Student: The target is a DUF2190 family protein from Alphaproteobacteria: MAIPPVSYSRDTPKGYPGMIATTEPHHIISMVVAQASANIPFGRGVLFGTVEDTVALPTAIGKFAGVAVVDRTIPHEQGEAYKPFDQISVMKNGTIWVTALVAVAQGDDVYMTPTGTFTNVSNSDANQLLVGAEWATVTSGANQLAKLRLGVTK

The starting minibinder is: SRERIERTKKRFNALIETLKLEGVKDKEEYMVYFNSMLLQAQEAGDEEAAEETKKLMEEFLNQ

Predicted structure:
Amino acid sequence: MAIPPVSYSRDTPKGYPGMIATTEPHHIISMVVAQASANIPFGRGVLFGTVEDTVALPTAIGKFAGVAVVDRTIPHEQGEAYKPFDQISVMKNGTIWVTALVAVAQGDDVYMTPTGTFTNVSNSDANQLLVGAEWATVTSGANQLAKLRLGVTK
Amino acid sequence: SRERIERTKKRFNALIETLKLEGVKDKEEYMVYFNSMLLQAQEAGDEEAAEETKKLMEEFLNQ
């Protein structure tokens, strides 16, 4: 019979951290994970490193470089993360799935924490505002998958 | 100064809140981020922030 698409609803609303969320134009750059960086999980925010052409997992606020894009060629034993010296794909503009630390609403400002996770509050200036970013999804609680839109400003 | 010390306290506490939300339980894992905060203050030459961060780290370990 005319069945509402169960597979449509089951597959469509779910993504994976670091997965490009739309076919809209996006801008992804290739960088190198800094020697001193911890492993960078897919879908985490990264900062420019102190060495040319490097990025690092944040341990403090700093110069936002973009979001780590998933790379399916990374060995299973390494986890779902880039390691130091890996070539890393970083999205500067576009829409990407990430974990939202707290409940967010569509259109909310995006803040990055000192650990490279994402929220919608400054938390007493501890988090850094991502100018030109906004949440494209509504979530209802901590640590839920959400679409983060980068480069919204005109 | 008092303003700089208060800013350091706020940043330290915010980092704890963030790590708790991420589910970090192990004190040694917290200390990785605190050490990074300390190194950043030291590299910036911000002696007041570095000293306050050390104090807060000692207090955290003694809980």

Tutor: Every structure and binding outcome here is a computed prediction, not a laboratory measurement.

Student: Round one is L39Q, in the binder's second helix, where the leucine has no steady target contact. Is predicted binding lower or higher?

Tutor: Much higher, so this becomes the parent sequence. Q39 makes no steady contact either, but binder Q40 gains a hydrogen bond to the backbone of target I61. The benefit may be indirect.

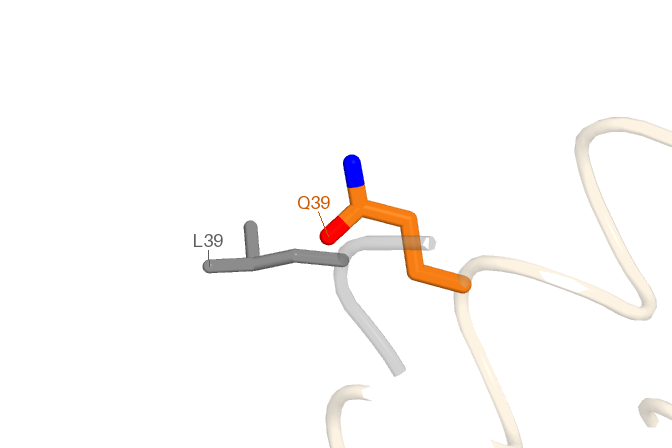
L39Q, with no target residue near enough to draw; close-ups show old side chains gray, new ones orange and target residues blue. These views use one predicted model apiece and draw its polar contacts as dashes; the discussion ignores those that don't recur across predictions.

Student: Next come E22T and Q40N. In the first helix, E22 packs against and hydrogen-bonds to target T115 and T117. Q40 has that backbone bond and touches target A60. Would the variant bind less well?

Tutor: Yes, far less well in the prediction, with no reliable pose. Both shorter side chains may fall short of their partners.

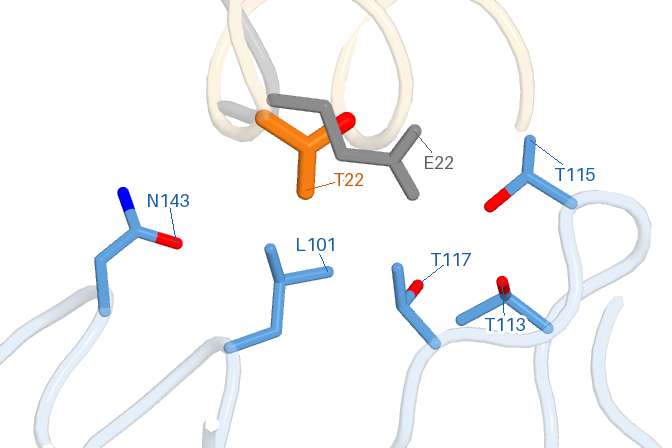
E22T overlaid on the parent's pose, near target T115 and T117.

Student: R11Q changes an arginine grazing target S124, D125 and A126, while E22N changes the threonines' partner. Would they strengthen the grip?

Tutor: No, the modelled grip weakens greatly, and the binder's placement is uncertain. I suspect E22N, since R11 contributes little contact.

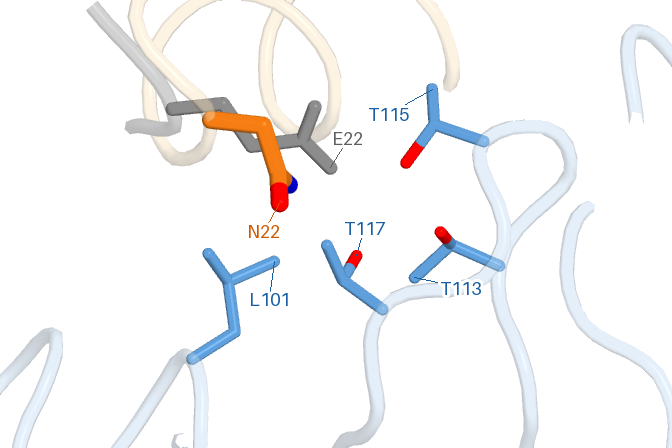
E22N overlaid on the parent's pose, beside target T115 and T117.

Student: Is E22F alone, replacing that same hydrogen-bonding glutamate, predicted to be better?

Tutor: No, far worse, without a convincing pose. This isolates position 22: glutamate's carboxylate probably matters because it accepts hydrogen bonds from the threonine hydroxyls.

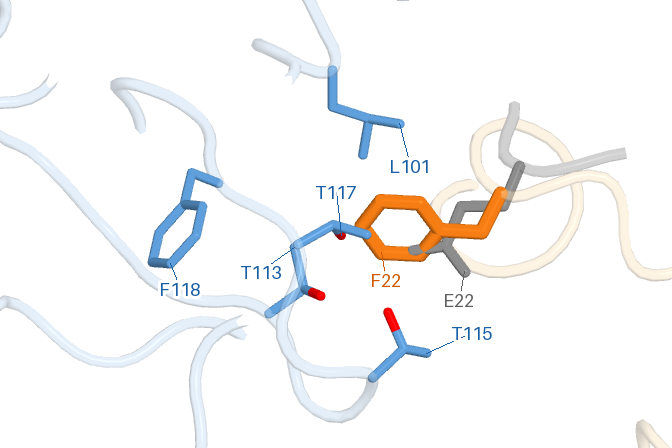
E22F overlaid on the parent's pose, near target T115, T117 and F118.

Student: Now L21E and Y33E. L21 touches target L101 and makes a backbone hydrogen bond with N143; Y33 rests on target T59 and T115. Does predicted binding fall or rise?

Tutor: It falls sharply, and no dependable pose emerges. Charges may be poorly tolerated where these side chains packed, though either edit could be responsible.

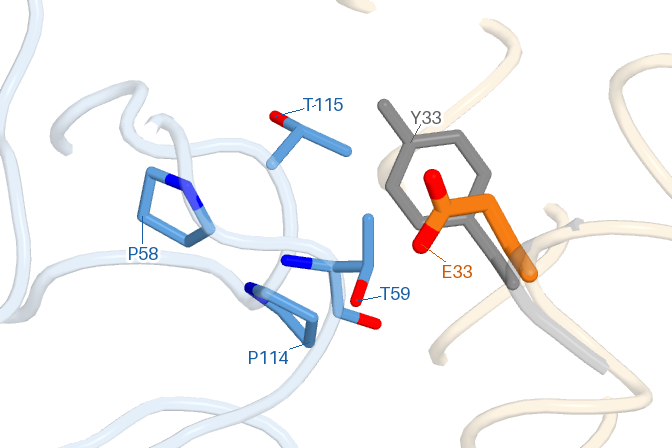
Y33E overlaid on the parent's pose, near target T59 and T115.

Student: Take A14S, L19M and Y33L. A14 touches target N123, L19 grazes T115, and Y33 lies against T59 and T115. Would this bind less well?

Tutor: No, it is predicted to bind better, and becomes the parent sequence. The pose shifts: L33 meets target L57, S14 brushes P114 and A126, and M19 still grazes T115. Binder L15 gains target T59, and T18 gains P114 and T115. That packing may outweigh lost hydrogen bonds to target N143 and T59, but no single edit earns the credit.

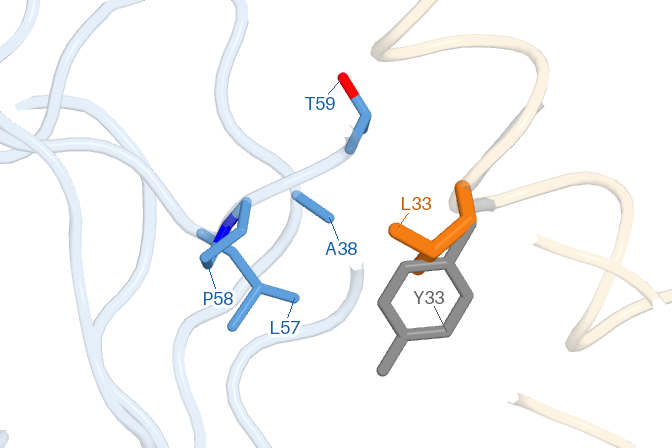
Y33L near target L57 and T59, with the old binder overlaid on the new pose.

Student: T18 now sits against target T113, P114 and T115, and M37 against T59. Would T18N with M37S tighten the hold?

Tutor: No, the computed hold is far weaker, with no settled pose. Both edits remove nonpolar surface, which may loosen packing on both helices.

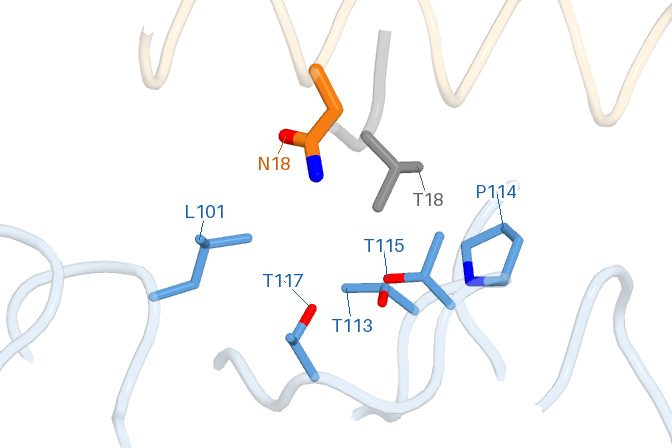
T18N overlaid on the parent's pose, beside target T113, P114 and T115.

Student: Consider R11N, L33Y and Q39L, whose current residues touch target A60, L57 and A36, respectively. Is this predicted to be the better binder?

Tutor: Yes, and all three edits carry forward. N11 and L39 keep those contacts, while Y33 packs against target L57 and T115 and hydrogen-bonds to R44, as leucine's side chain cannot. Binder S36 and Q40 bond to the target backbone at A38 and L57, and binder E43 to T50, although Q40 loses a bond to T59. This broader network plausibly helps.

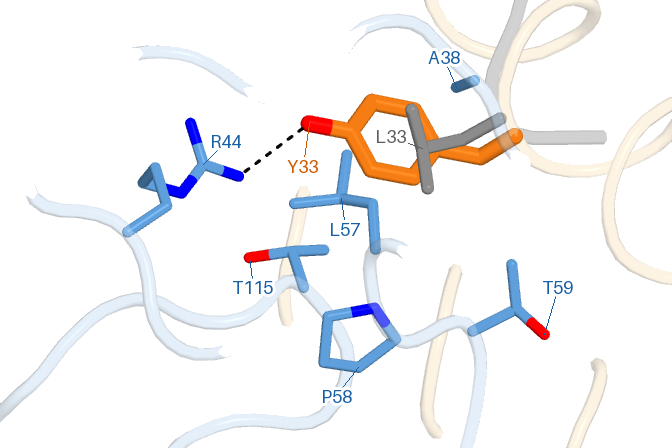
L33Y among target R44, L57 and T115.

Student: E17M replaces a first-helix glutamate with no steady target contact. Lower or higher predicted binding?

Tutor: Lower. M17 only skims target N123 and A126, and binder E43 loses its packing against V51. The edit may add exposed nonpolar surface for little return.

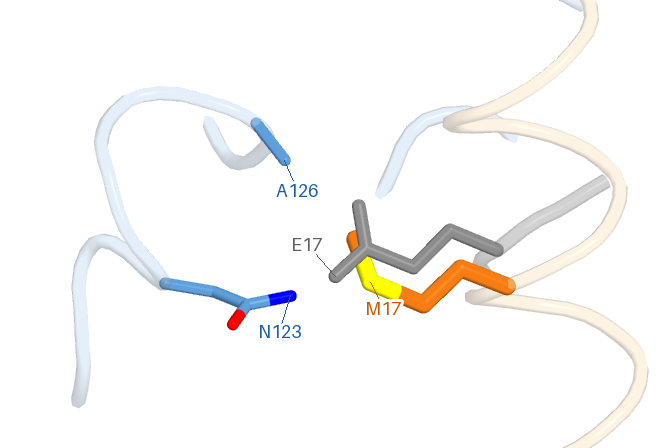
E17M near target N123 and A126.

Student: Then I5A, L21M and S36A. I5 has no steady contact, L21 grazes target N123, and S36 hydrogen-bonds to the backbone of target A36 and A38. Would binding suffer?

Tutor: Yes, the prediction is worse. A5 stays out of contact, M21 reaches target L101, and the new alanine at 36 packs against A38. Binder Q40 swaps its bond from target L57 to T59, and E43 loses V51. Removing the serine hydroxyl is a plausible cause, though not isolated.

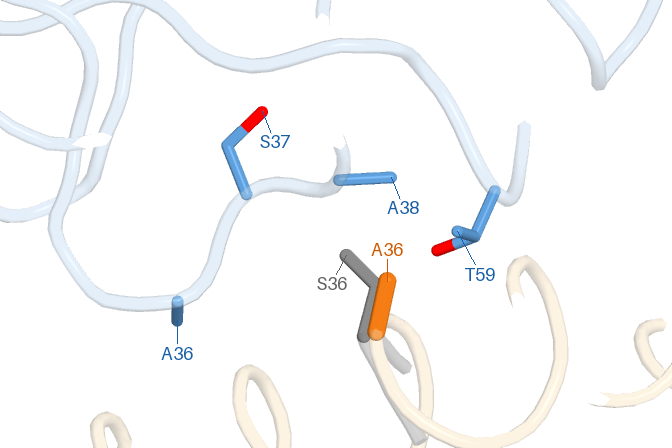
Binder edit S36A beside target A36, S37 and A38.

Student: Would L21N, L39N and A44M strengthen the grip? L21 brushes target N123, L39 rests on A36, and A44 brushes T50.

Tutor: No, the predicted grip is much weaker, and the pose unreliable. Glutamine worked earlier at 39, so polarity there is no simple explanation; the cause stays unclear.

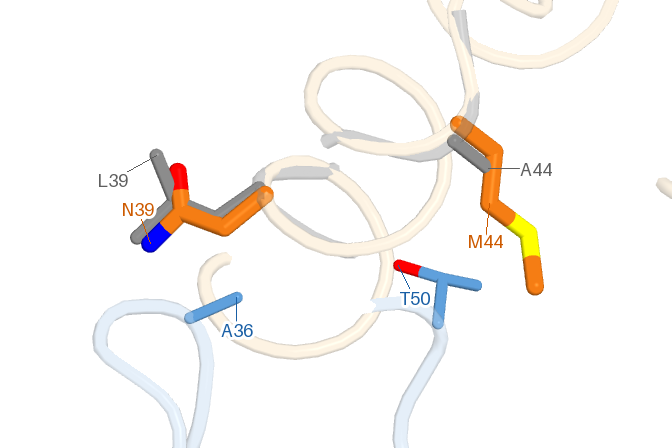
A44M and L39N overlaid on the parent's pose, near target A36 and T50.

Student: What about S14W, E17N and Q40F? S14 grazes target P114, E17 has no steady partner, and Q40 touches A36 and bonds to L57's backbone. Is this predicted to be better?

Tutor: No, far worse, with no trustworthy placement. The large rings may crowd the interface, and phenylalanine cannot make glutamine's side-chain hydrogen bonds.

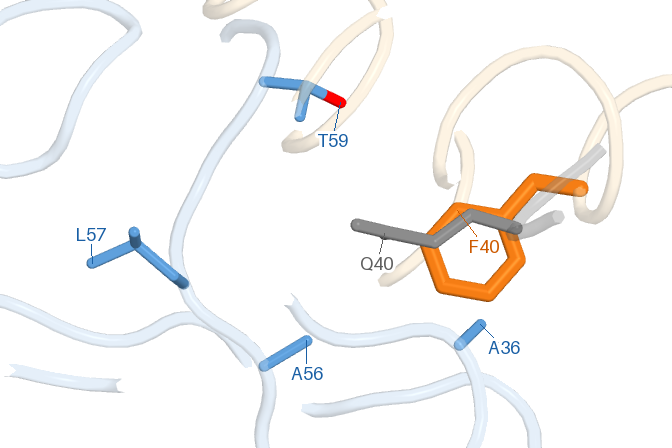
Q40F overlaid on the parent's pose, near target A36 and L57.

Student: Next are L15F, E17A and L21I. L15 lies against target T59 and P114, E17 lacks steady contact, and L21 skims N123. Does predicted binding go down or up?

Tutor: Far down. Yet F15 keeps its contacts and adds target T115, while I21 touches L101 and makes a backbone bond with N143. A17 stays out of contact. Binder E43 loses target V51, but the contacts hardly explain so large a drop.

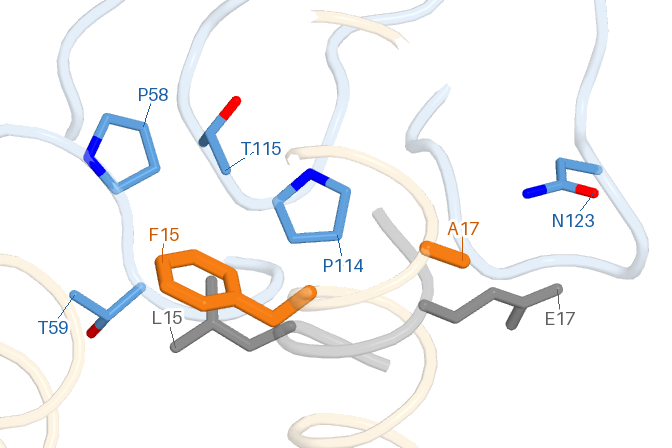
L15F and E17A, with target T59, P114, T115 and N123.

Student: Now E17R, E22D and S36R. E17 has no steady partner, E22 touches target L101 and bonds to T115 and T117, and S36 bonds to the target backbone. Would this bind less well?

Tutor: Yes, much less well in the model, and in a different pose. R17 meets target V51, D22 meets Q35 and F85, and R36 grazes P75 and D86. A shorter acid and a bulky arginine probably cannot preserve the original hydrogen bonds.

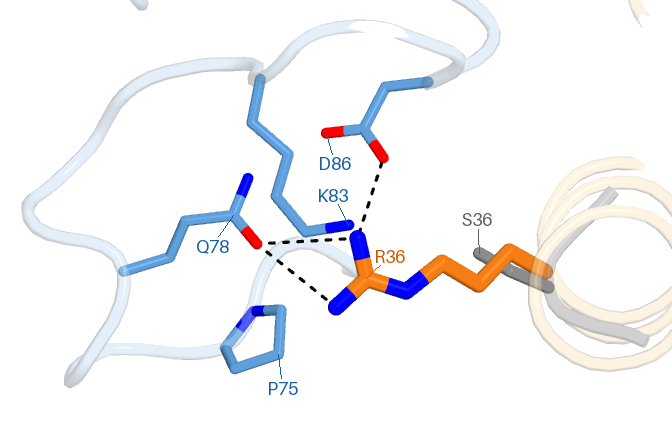
S36R near target P75 and D86, with the old binder overlaid on the new pose.

Student: N11 touches target A60, while S36 and Q40 bond to the target backbone. Would N11E, S36T and Q40K improve the hold?

Tutor: No, the expected hold weakens greatly, leaving no credible pose. Threonine keeps a hydroxyl, but its extra methyl, or either new charge, may fit poorly.

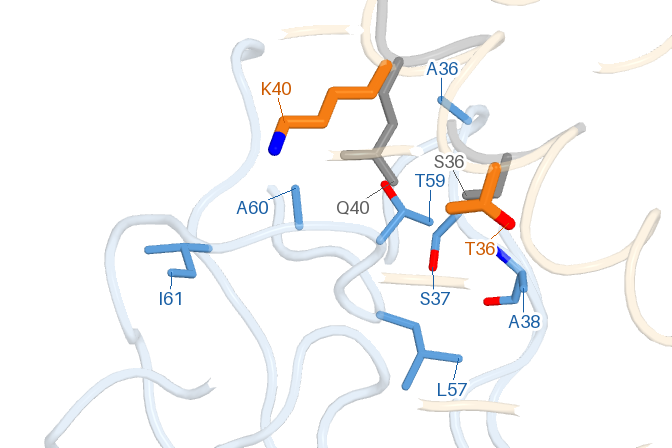
S36T and Q40K overlaid on the parent's pose, near target A36, A38 and L57.

Student: T18 packs against target T113, P114 and T115, and M19 just brushes T115. Is T18Q with M19L predicted to be better?

Tutor: Yes, and it becomes the parent sequence. Q18 keeps those contacts, and L19 now packs against T115. A snugger fit there may compensate as binder L15 loses target P114, E22 loses L101, and Q40 loses its L57 bond.

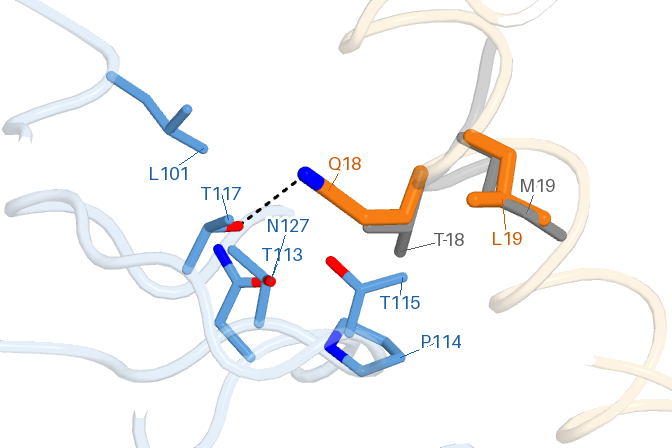
T18Q and M19L beside target T113, P114 and T115.

Student: Q18M alters the residue covering target T113 through T115. Is predicted binding lower or higher?

Tutor: Lower. M18 covers the same residues, and binder Q40 regains its L57 bond, but E22 loses its bond to target T117, and Y33 its bond to R44. Glutamine may support that hydrogen-bonded arrangement better than similarly sized methionine.

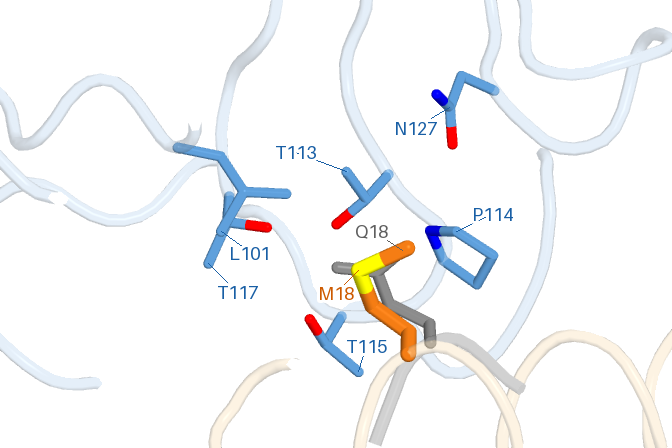
Q18M near target T113, P114, T115 and T117.

Student: Take Q18N, E22T and Q40D. Q18 covers that same stretch, E22 bonds to target T115 and T117, and Q40 touches A36. Would this bind less well?

Tutor: Yes, far less well by prediction, with no stable placement. Each edit shortens an interface side chain, and losing E22 alone could suffice.

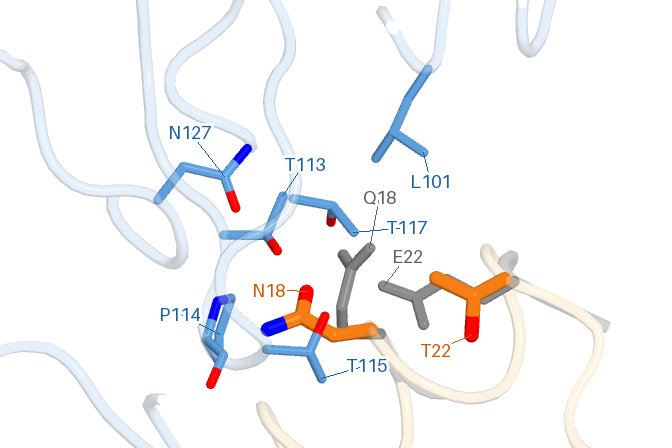
Q18N and E22T overlaid on the parent's pose, near target T113, T115 and T117.

Student: Which design comes out best?

Tutor: The one from the T18Q and M19L round, with a confidently modelled interface and far better predicted binding than the start. Its net edits are R11N, A14S and T18Q: SRERIERTKKNFNSLIEQLKLEGVKDKEEYMVYFNSMLLQAQEAGDEEAAEETKKLMEEFLNQ

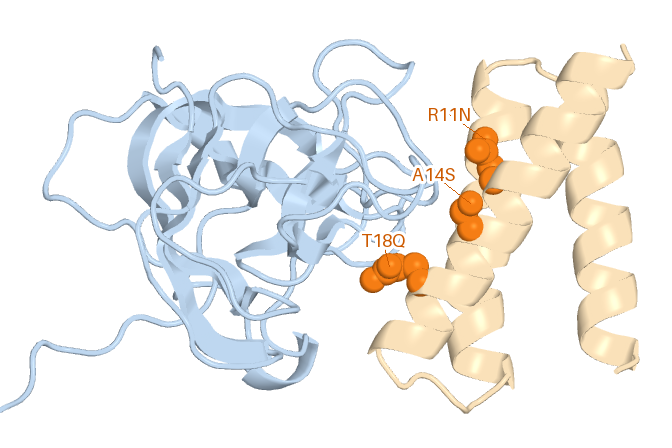
The final complex, with the target pale blue, the binder pale orange, and side chains differing from the start as orange spheres.

Student: What does this target want from a binder?

Tutor: On the first helix, the predictions favor glutamate at 22, hydrogen-bonding to target T115 and T117; every variant replacing it fares far worse. Beside it, they favor glutamine at 18 over target T113 through T115, and leucines at 15 and 19 against T59 and T115.

On the second helix, they favor tyrosine at 33, packing against target L57 and T115 while bonding to R44, and a small serine at 36 for the target backbone. Binder M37 covers target T59, L39 and Q40 meet A36, and E43 bonds to T50.

They discourage methionine at 17 or 18 and, less certainly because those edits come in groups, shorter side chains at 22 or 40, bulky rings at 14, 15 or 40, and new charges at 21, 33, 36 or 40.